Target, the adenosine monophosphate-protein transferase SoFic from Bacteria (possibly one domain of it): MLNGIEQISKETIVLIAKIRELIFEYKNLLRDNYKFYSQDLLNNLFKHPYTKIEFIERDLGISRITAAKYLNELAKGGLLKKQKLGTGNYYINERLMNLLTMKE
Starting binder, a nanobody: QVQLQESGGGLVQPGGSLRLSCAASGSFEKDFRMGWYRQAPGKQREQVATISQDGDIYYADSVKGRFTISRDNAKNTVYLQMNSLKPEDTAVYYCNALHQISKTYVTMSWGQGTQVTVSS

The two are predicted to dock like this:
């Protein structure tokens, strides 16, 4: 019982550290390669392992056309993967999704 | 929950072919995208090919023209035909499904993986 709880806590600490490393890497990539970089954009890309144009429009308070431009440029640059699911497009932070959903 | 079962991996010589299959079962419904990722030793997992329920297809540049993904919606099964295999295609291949768990949230489900080894 106690050992299982301790092991879960250690695994969570390692996961958090991996996520923090990934955020730092994305911050550098975004800041160095995209004029539209902002901390709000970076934070939004890590709120969930996916986003949509409507989420960016709503959360950053920018137009739909501008939000689509940002997300499509990030997908072209490999930081997100654009995936059709049902009738909509999702922009997946694959490295974050993999960290959160895979057993390693 | 979604269960994914891969089959069809193995050892093959360069230039050879393999066909992978992945059958999906469980409680997900119409809003999902299935496909294949692969992970070679010491590398990060990478997307290979995906196909949506209505037939929208993605291929990684490294496999275009050599791999073909297809889907049987009646069986909830996807297939990956891999032709002209190269040593650099050696990896564990994972079936995955990108699907909704609510109106606004998505997640991925993964199979256990099947080994593909291309060596002379």

Numbering runs sequentially along each chain, so the nanobody numbers follow no antibody scheme. Everything here, structures and outcomes alike, is computed; nothing has been measured in an assay.

The site on the target mixes strand, helix and loop. Its strands offer Lys81, Gln83, Lys84, Leu85, Tyr90 and Ile92; its helices offer Phe55, Glu94, Met97, Asn98 and Thr101; Tyr50 and Gly86 sit in loops. It is therefore a greasy patch with charges around it. In the starting model, the binder's CDR3 covers the patch with Leu98, Val106 and Met108, while Arg33 in CDR1 reaches Gln83 and the backbone of Lys84. Each mutant below is built on the running best, which at first is the starting design.

Is the effect of Gln100 to Arg plus Tyr105 to Trp on predicted affinity positive, negative, or null?

Prediction: Negative, by a wide margin; the start remains the running best. Both residues are in CDR3. Gln100 hydrogen-bonds to target Tyr90, and Tyr105 packs on target His48 and Tyr50. The mutant gives no reliable placement, so its new contacts can't be read. Arg100 brings a charge to a largely greasy spot, which may hurt, but the pair can't be separated.

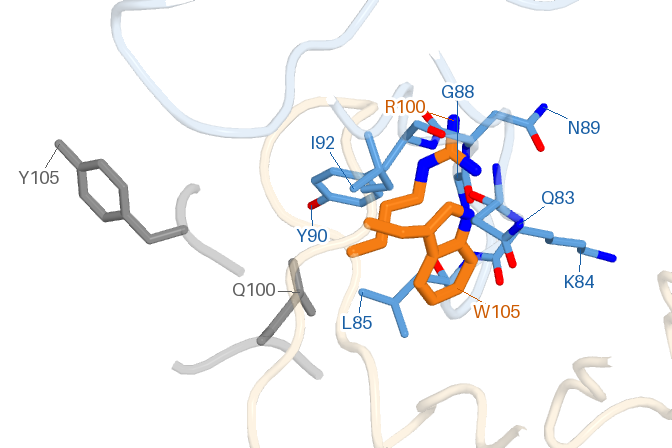
Tyr105 to Trp and Gln100 to Arg, old side chains gray and new ones orange, laid onto the earlier pose near target residues (blue) including Gln83, Leu85 and Tyr90. The close-ups each come from a single predicted structure, whose polar contacts are dashed; the discussion ignores those that don't recur across predictions.

Quick sanity check on Tyr105 to Arg: gain, loss, or wash?

Prediction: Gain, a plain one, and this mutant becomes the running best. Arg105 still packs on target Tyr50 but gives up His48. Elsewhere, binder Arg33 gains a salt bridge with target Glu94, while Asp54 loses its own with Lys84 and Tyr37 no longer packs on Glu94. The new Arg33 salt bridge may contribute, though contacts are both won and lost and don't settle the matter.

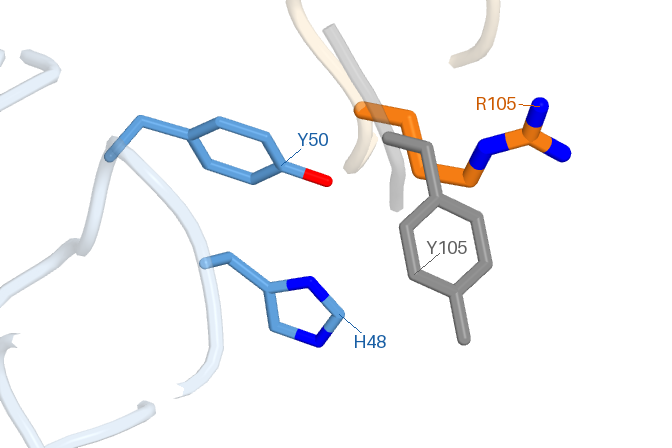
Tyr105 to Arg, with target residues His48 and Tyr50.

Comment on whether Val106 to Phe plus Thr107 to Phe favours or disfavours binding to the target.

Prediction: It disfavours binding, strongly, and the running best stays. Val106, in CDR3, packs on target Tyr50, Leu85 and Tyr90; neighbouring Thr107 only grazes Met97 and Thr101. With two Phe side chains, the model finds no dependable pose. Two bulky rings may be too much for this space, though neither mutation is tested alone here.

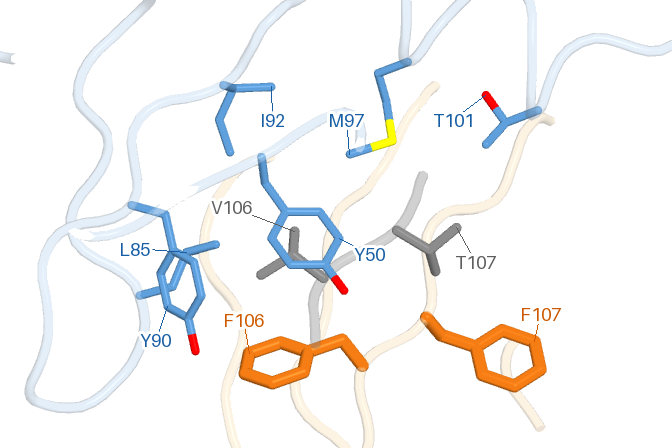
Val106 to Phe and Thr107 to Phe laid onto the earlier pose, with target residues including Tyr50, Leu85, Tyr90 and Met97.

Is the effect of Thr107 to Asp plus Met108 to Thr on predicted affinity positive, negative, or null?

Prediction: Negative, and heavily so; the running best is unchanged. Met108, late in CDR3, packs on target Met97 and Thr101, beside the light touch of Thr107. The mutant's placement can't be trusted. Thr is smaller and more polar than Met, so lost greasy cover is a plausible cause, but Asp107 may share the blame.

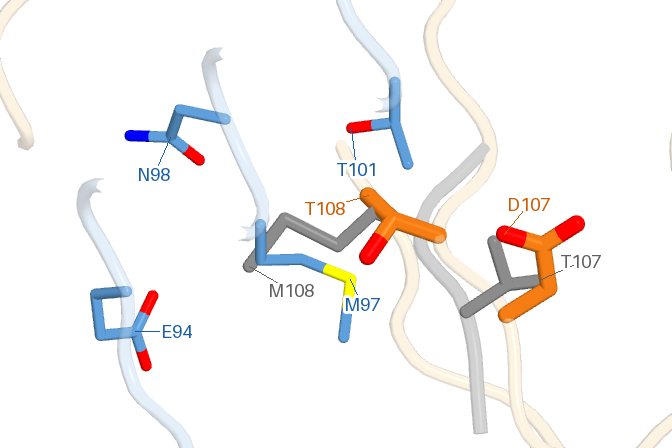
Met108 to Thr and Thr107 to Asp laid onto the earlier pose, with target residues Glu94, Met97, Asn98 and Thr101.

Quick sanity check on Asp31 to Phe plus Arg33 to Lys: gain, loss, or wash?

Prediction: Loss, a large one, so the running best stands. Both sit in CDR1. Asp31 hydrogen-bonds to the backbone of target Gly86; Phe31 finds no lasting partner. Lys33 keeps the salt bridge with Glu94 but drops the packing on Gln83. Phe32 now packs on Leu85, yet Tyr37 loses its hydrogen bond to Glu94 and Arg105 leaves Tyr50. Since the charge at 33 survives, the loss of Asp31's polar contact is a likely factor, not a proven one.

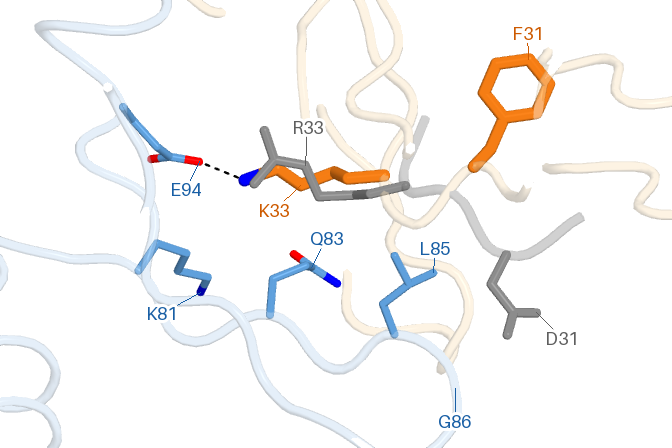
Arg33 to Lys and Asp31 to Phe, with target residues Lys81, Gln83, Leu85, Gly86 and Glu94.

Comment on whether Arg33 to Phe favours or disfavours binding to the target.

Prediction: It disfavours binding, by a lot, and the running best holds. Arg33 packs on target Gln83 and pairs with Glu94, despite having Lys81 nearby with the same charge. Phe33 packs on Gln83 and Tyr90 instead, and the whole binder takes up a different pose. Phe has no charge to answer Glu94, which probably explains much of the drop; this mutation stands alone, so the change traces to position 33.

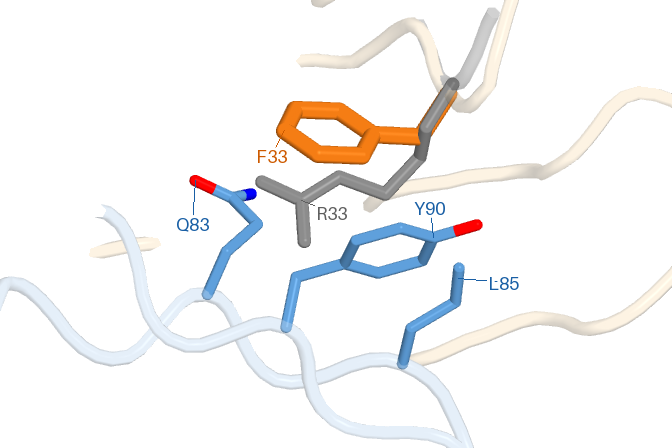
Arg33 to Phe, the old binder laid onto the new pose, with target residues Gln83, Leu85 and Tyr90.

Is the effect of Thr50 to Ile plus Thr104 to Gly on predicted affinity positive, negative, or null?

Prediction: Positive, plainly, and the pair joins the running best. Position 50, in CDR2, just brushes target Lys81 before and after. At 104, in CDR3, Thr packs on Phe55, whereas Gly makes a backbone hydrogen bond to Tyr90, replacing one from Lys103. Arg105 loses Tyr50, but Gln53 in CDR2 gains packing on Lys84 and Leu85 and a hydrogen bond to the backbone of Gly86. Those Gln53 contacts may underlie the gain; which mutation brings them is unclear.

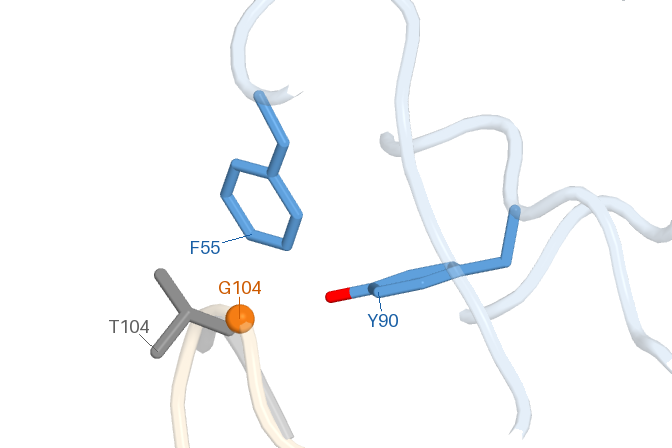
Thr104 to Gly, with target residues Phe55 and Tyr90.

Quick sanity check on Leu98 to Gly: gain, loss, or wash?

Prediction: Loss, a severe one; the running best doesn't move. Leu98, in CDR3, packs on target Gln83, Leu85 and Ile92. Gly has no side chain to fill that place, and the model no longer commits to a pose. With only one mutation made, the simplest inference is that the greasy side chain matters here.

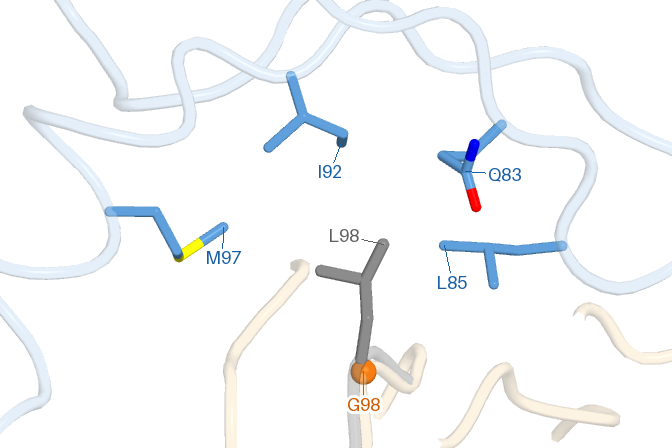
Leu98 to Gly laid onto the earlier pose, with target residues Gln83, Leu85, Ile92 and Met97.

Comment on whether Asp31 to Ser plus Asp54 to Trp favours or disfavours binding to the target.

Prediction: It disfavours binding, far more than slightly, and the running best is kept. Asp31 packs on target Gly86, and Asp54, in CDR2, lies just within reach of Lys84. The mutant has no pose worth reading. Both mutations remove negative charge near a lysine-bearing surface, a possible cause, but the two effects are entangled.

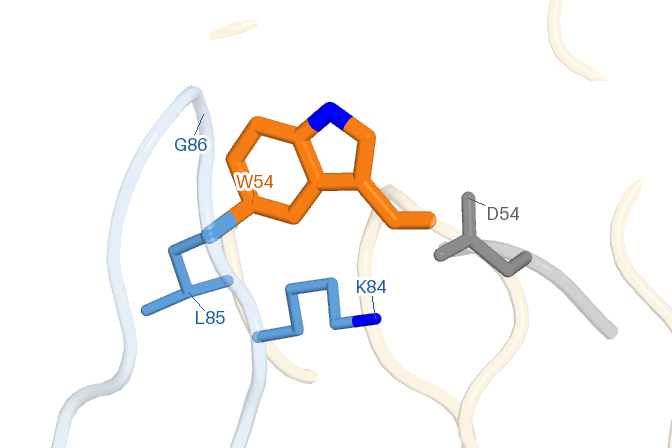
Asp54 to Trp, with target residues Lys84, Leu85 and Gly86.

Is the effect of Phe32 to Val plus Tyr58 to Leu on predicted affinity positive, negative, or null?

Prediction: Negative, with a big drop; the running best persists. Phe32, in CDR1, makes slight contact with target Leu85, and Tyr58, in CDR2, has no stable contact at all. So little is lost directly that the contacts don't explain the result, and the mutant's uncertain pose offers no further clue.

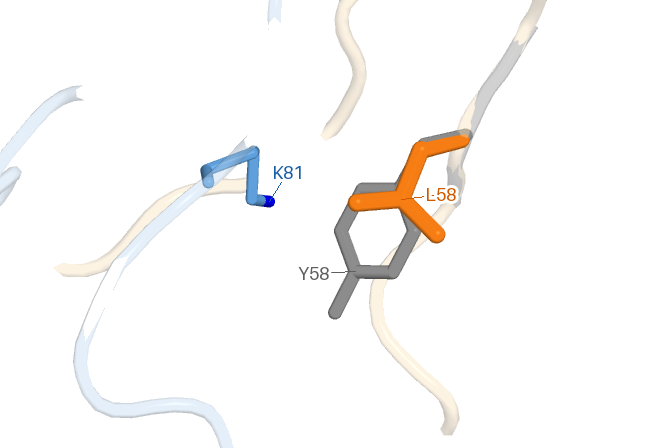
Tyr58 to Leu laid onto the earlier pose, with target residue Lys81.

Quick sanity check on Arg105 to Tyr plus Met108 to Ile: gain, loss, or wash?

Prediction: Loss, again large, leaving the running best in place. The first mutation restores the starting residue at 105, where Arg now lightly touches target Tyr50 and Tyr90. The second swaps Met108, packed on Met97 and Thr101, for another greasy residue of different shape. No credible pose emerges. Ile may fit less well than flexible Met, but the pairing leaves that open.

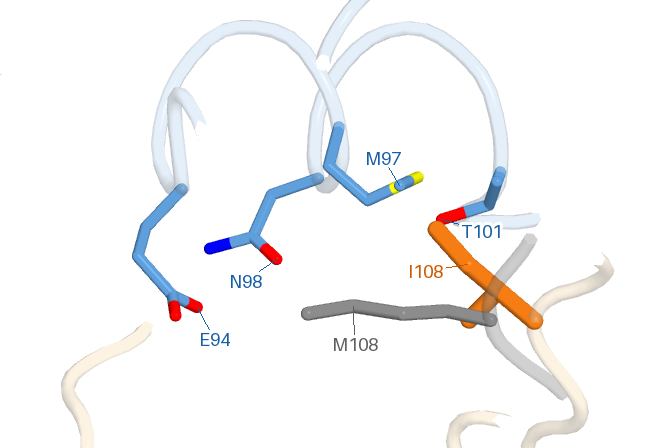
Met108 to Ile laid onto the earlier pose, with target residues Glu94, Met97, Asn98 and Thr101.

Comment on whether Ile50 to Tyr plus Leu98 to Ile favours or disfavours binding to the target.

Prediction: It disfavours binding, markedly, and the running best carries on. Ile50 has only a faint contact with target Lys81, while Leu98 is packed against Gln83, Leu85 and Ile92. The model can't place this mutant with confidence. Ile is as greasy as Leu but branches differently, so shape may matter at 98; bulky Tyr50 could equally be responsible.

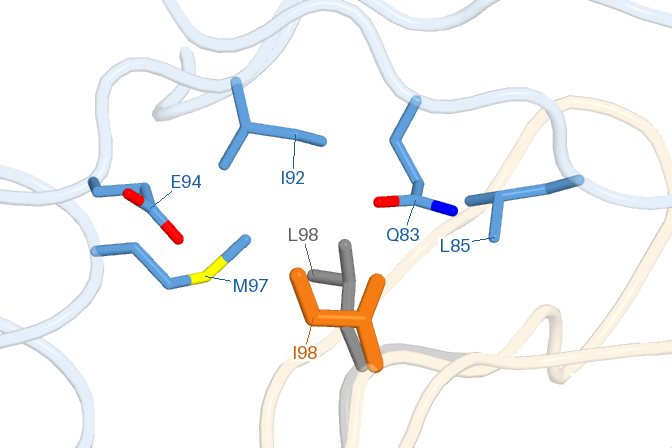
Leu98 to Ile, with target residues Gln83, Leu85, Ile92, Glu94 and Met97.

Is the effect of Gln53 to Asp plus Met108 to Lys on predicted affinity positive, negative, or null?

Prediction: Negative, by a long way; the running best survives. Gln53 packs on target Lys84 and Leu85 and hydrogen-bonds to the backbone of Gly86. Met108 packs on Met97 and Thr101. The pose of the mutant is unreliable. A charged Lys is a poor match for Met97, a reasonable suspicion that the shorter Asp53 keeps from being certain.

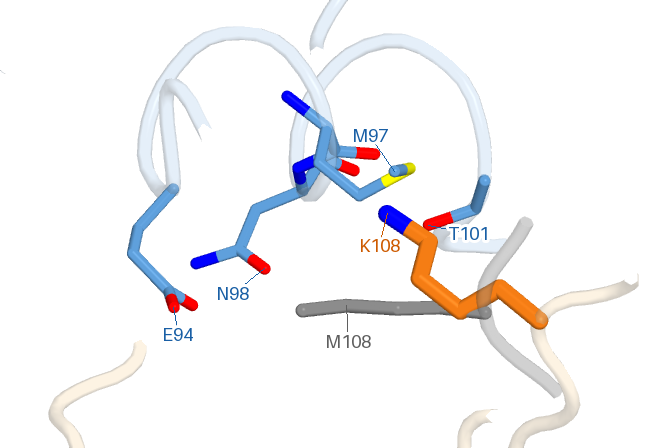
Met108 to Lys laid onto the earlier pose, with target residues Glu94, Met97, Asn98 and Thr101.

Quick sanity check on Phe32 to Ala plus Gln100 to Leu: gain, loss, or wash?

Prediction: Gain, a clear one, and both mutations enter the running best. Ala32 touches target Leu85 as lightly as Phe32 does. Gln100 packs on Leu85 and Tyr90 and hydrogen-bonds to Tyr90 and to the backbone of Leu85; Leu100 keeps the packing and gives up both hydrogen bonds. A greasy side chain suits these greasy neighbours, which may outweigh the loss, though the share due to Ala32 is unknown.

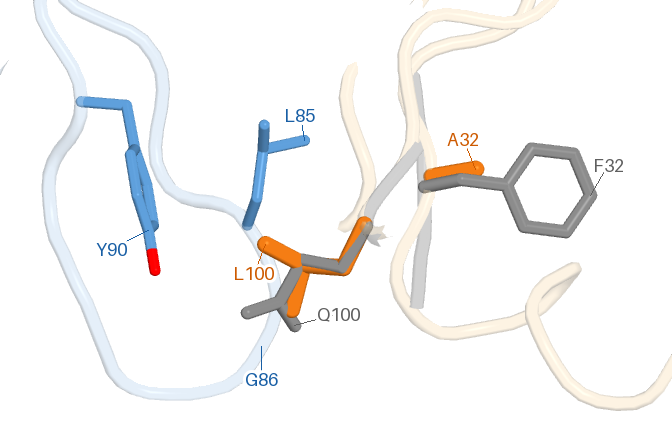
Gln100 to Leu and Phe32 to Ala, with target residues Leu85, Gly86 and Tyr90.

Comment on whether Asp31 to Ile favours or disfavours binding to the target.

Prediction: It disfavours binding, very strongly, and the running best stays put. Asp31 packs on target Gly86; Ile31 holds on to nothing. Ala32 now packs on Gln83 and Leu85, but Gln53 loses Lys84, Leu85 and the backbone of Gly86. Made alone, this mutation suggests that a greasy residue can't stand in for the small, acidic Asp here.

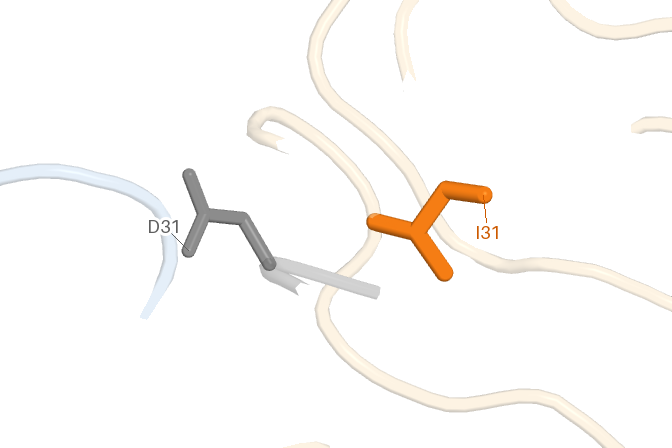
Asp31 to Ile, the old binder laid onto the new pose, with no target residue close enough to be drawn.

Is the effect of Gln53 to Glu plus Val106 to Phe on predicted affinity positive, negative, or null?

Prediction: Negative, and steeply; the running best remains. Glu53 keeps the hydrogen bond to the backbone of target Gly86 but loses its packing on Lys84 and Leu85. Phe106 keeps Tyr50, Leu85 and Tyr90 but loses Met97. Nearby, Leu98 leaves Gln83, and Leu100 leaves both Leu85 and Tyr90. New contacts from Arg33 to Gln83, Ile50 to Lys81 and Trp110 to Asn98 don't make up for this. The larger Phe may crowd its neighbours, but Glu53 clouds the reading.

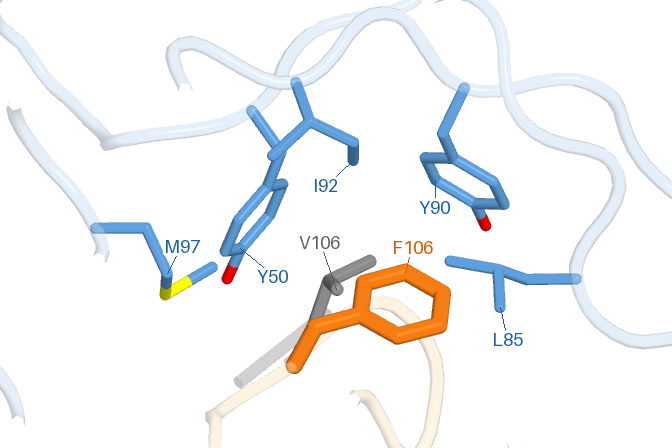
Val106 to Phe, with target residues Tyr50, Leu85, Tyr90, Ile92 and Met97.

Quick sanity check on Leu100 to Asn plus Gly104 to Tyr: gain, loss, or wash?

Prediction: Loss, a large one, and the running best is untouched. Leu100 packs on target Leu85 and Tyr90, and Gly104 makes its backbone hydrogen bond to Tyr90. The mutant settles into no convincing pose. Asn is shorter and more polar than Leu, and Tyr is far bulkier than Gly; either could plausibly be at fault.

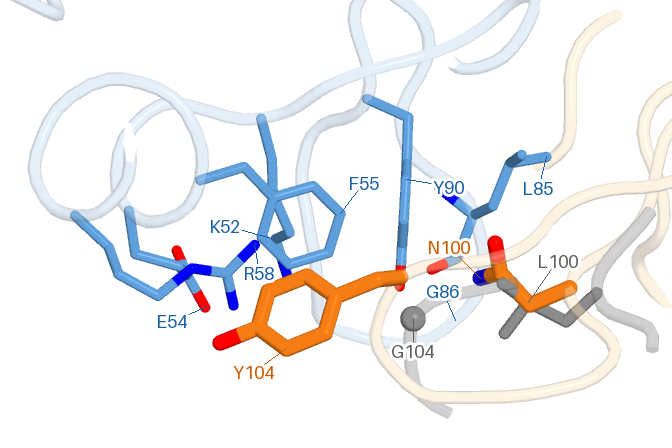
Gly104 to Tyr and Leu100 to Asn laid onto the earlier pose, with target residues including Phe55, Leu85, Gly86 and Tyr90.

The overall best is thus the mutant carrying Phe32 to Ala, Thr50 to Ile, Gln100 to Leu, Thr104 to Gly and Tyr105 to Arg, predicted to be far better than the start: QVQLQESGGGLVQPGGSLRLSCAASGSFEKDARMGWYRQAPGKQREQVAIISQDGDIYYADSVKGRFTISRDNAKNTVYLQMNSLKPEDTAVYYCNALHLISKGRVTMSWGQGTQVTVSS

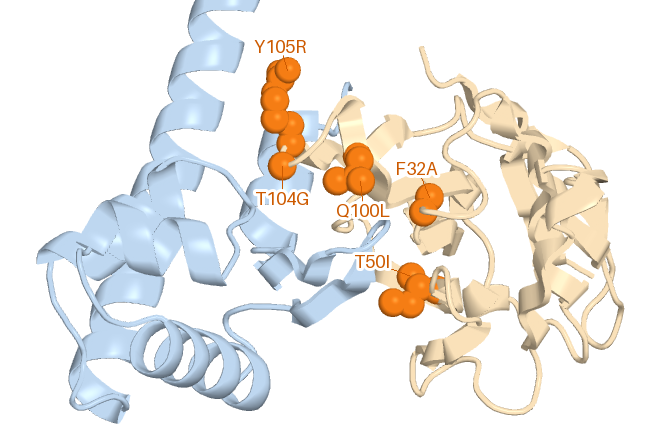
The whole final complex, target pale blue and binder pale orange, with the side chains that differ from the start as orange spheres.

What does this target want from a binder? The predictions favor a greasy CDR3 core over Leu85, Tyr90, Ile92 and Met97. Leu98 is the best supported part, since removing its side chain alone is costly. Leu at 100 looks better than Gln, while Arg and Asn fare badly there, always in company with another mutation. Val106 and Met108 are best kept: Phe at 106, and Thr, Ile or Lys at 108, all accompany large losses, though never alone.

Around that core, the predictions favor Arg33 facing Glu94 and Asp31 beside Gly86, each backed by a costly single mutation. Gln53 seems useful for bridging Lys84, Leu85 and Gly86; its acidic replacements are tested only in pairs. Arg105 is favored over Tyr by a single mutation, and Gly104 appears in a winning pair, with bulky Tyr there in a losing one. What to avoid, then, is a greasy residue at 31, an uncharged one at 33, and, more tentatively, extra bulk or charge within the CDR3 core.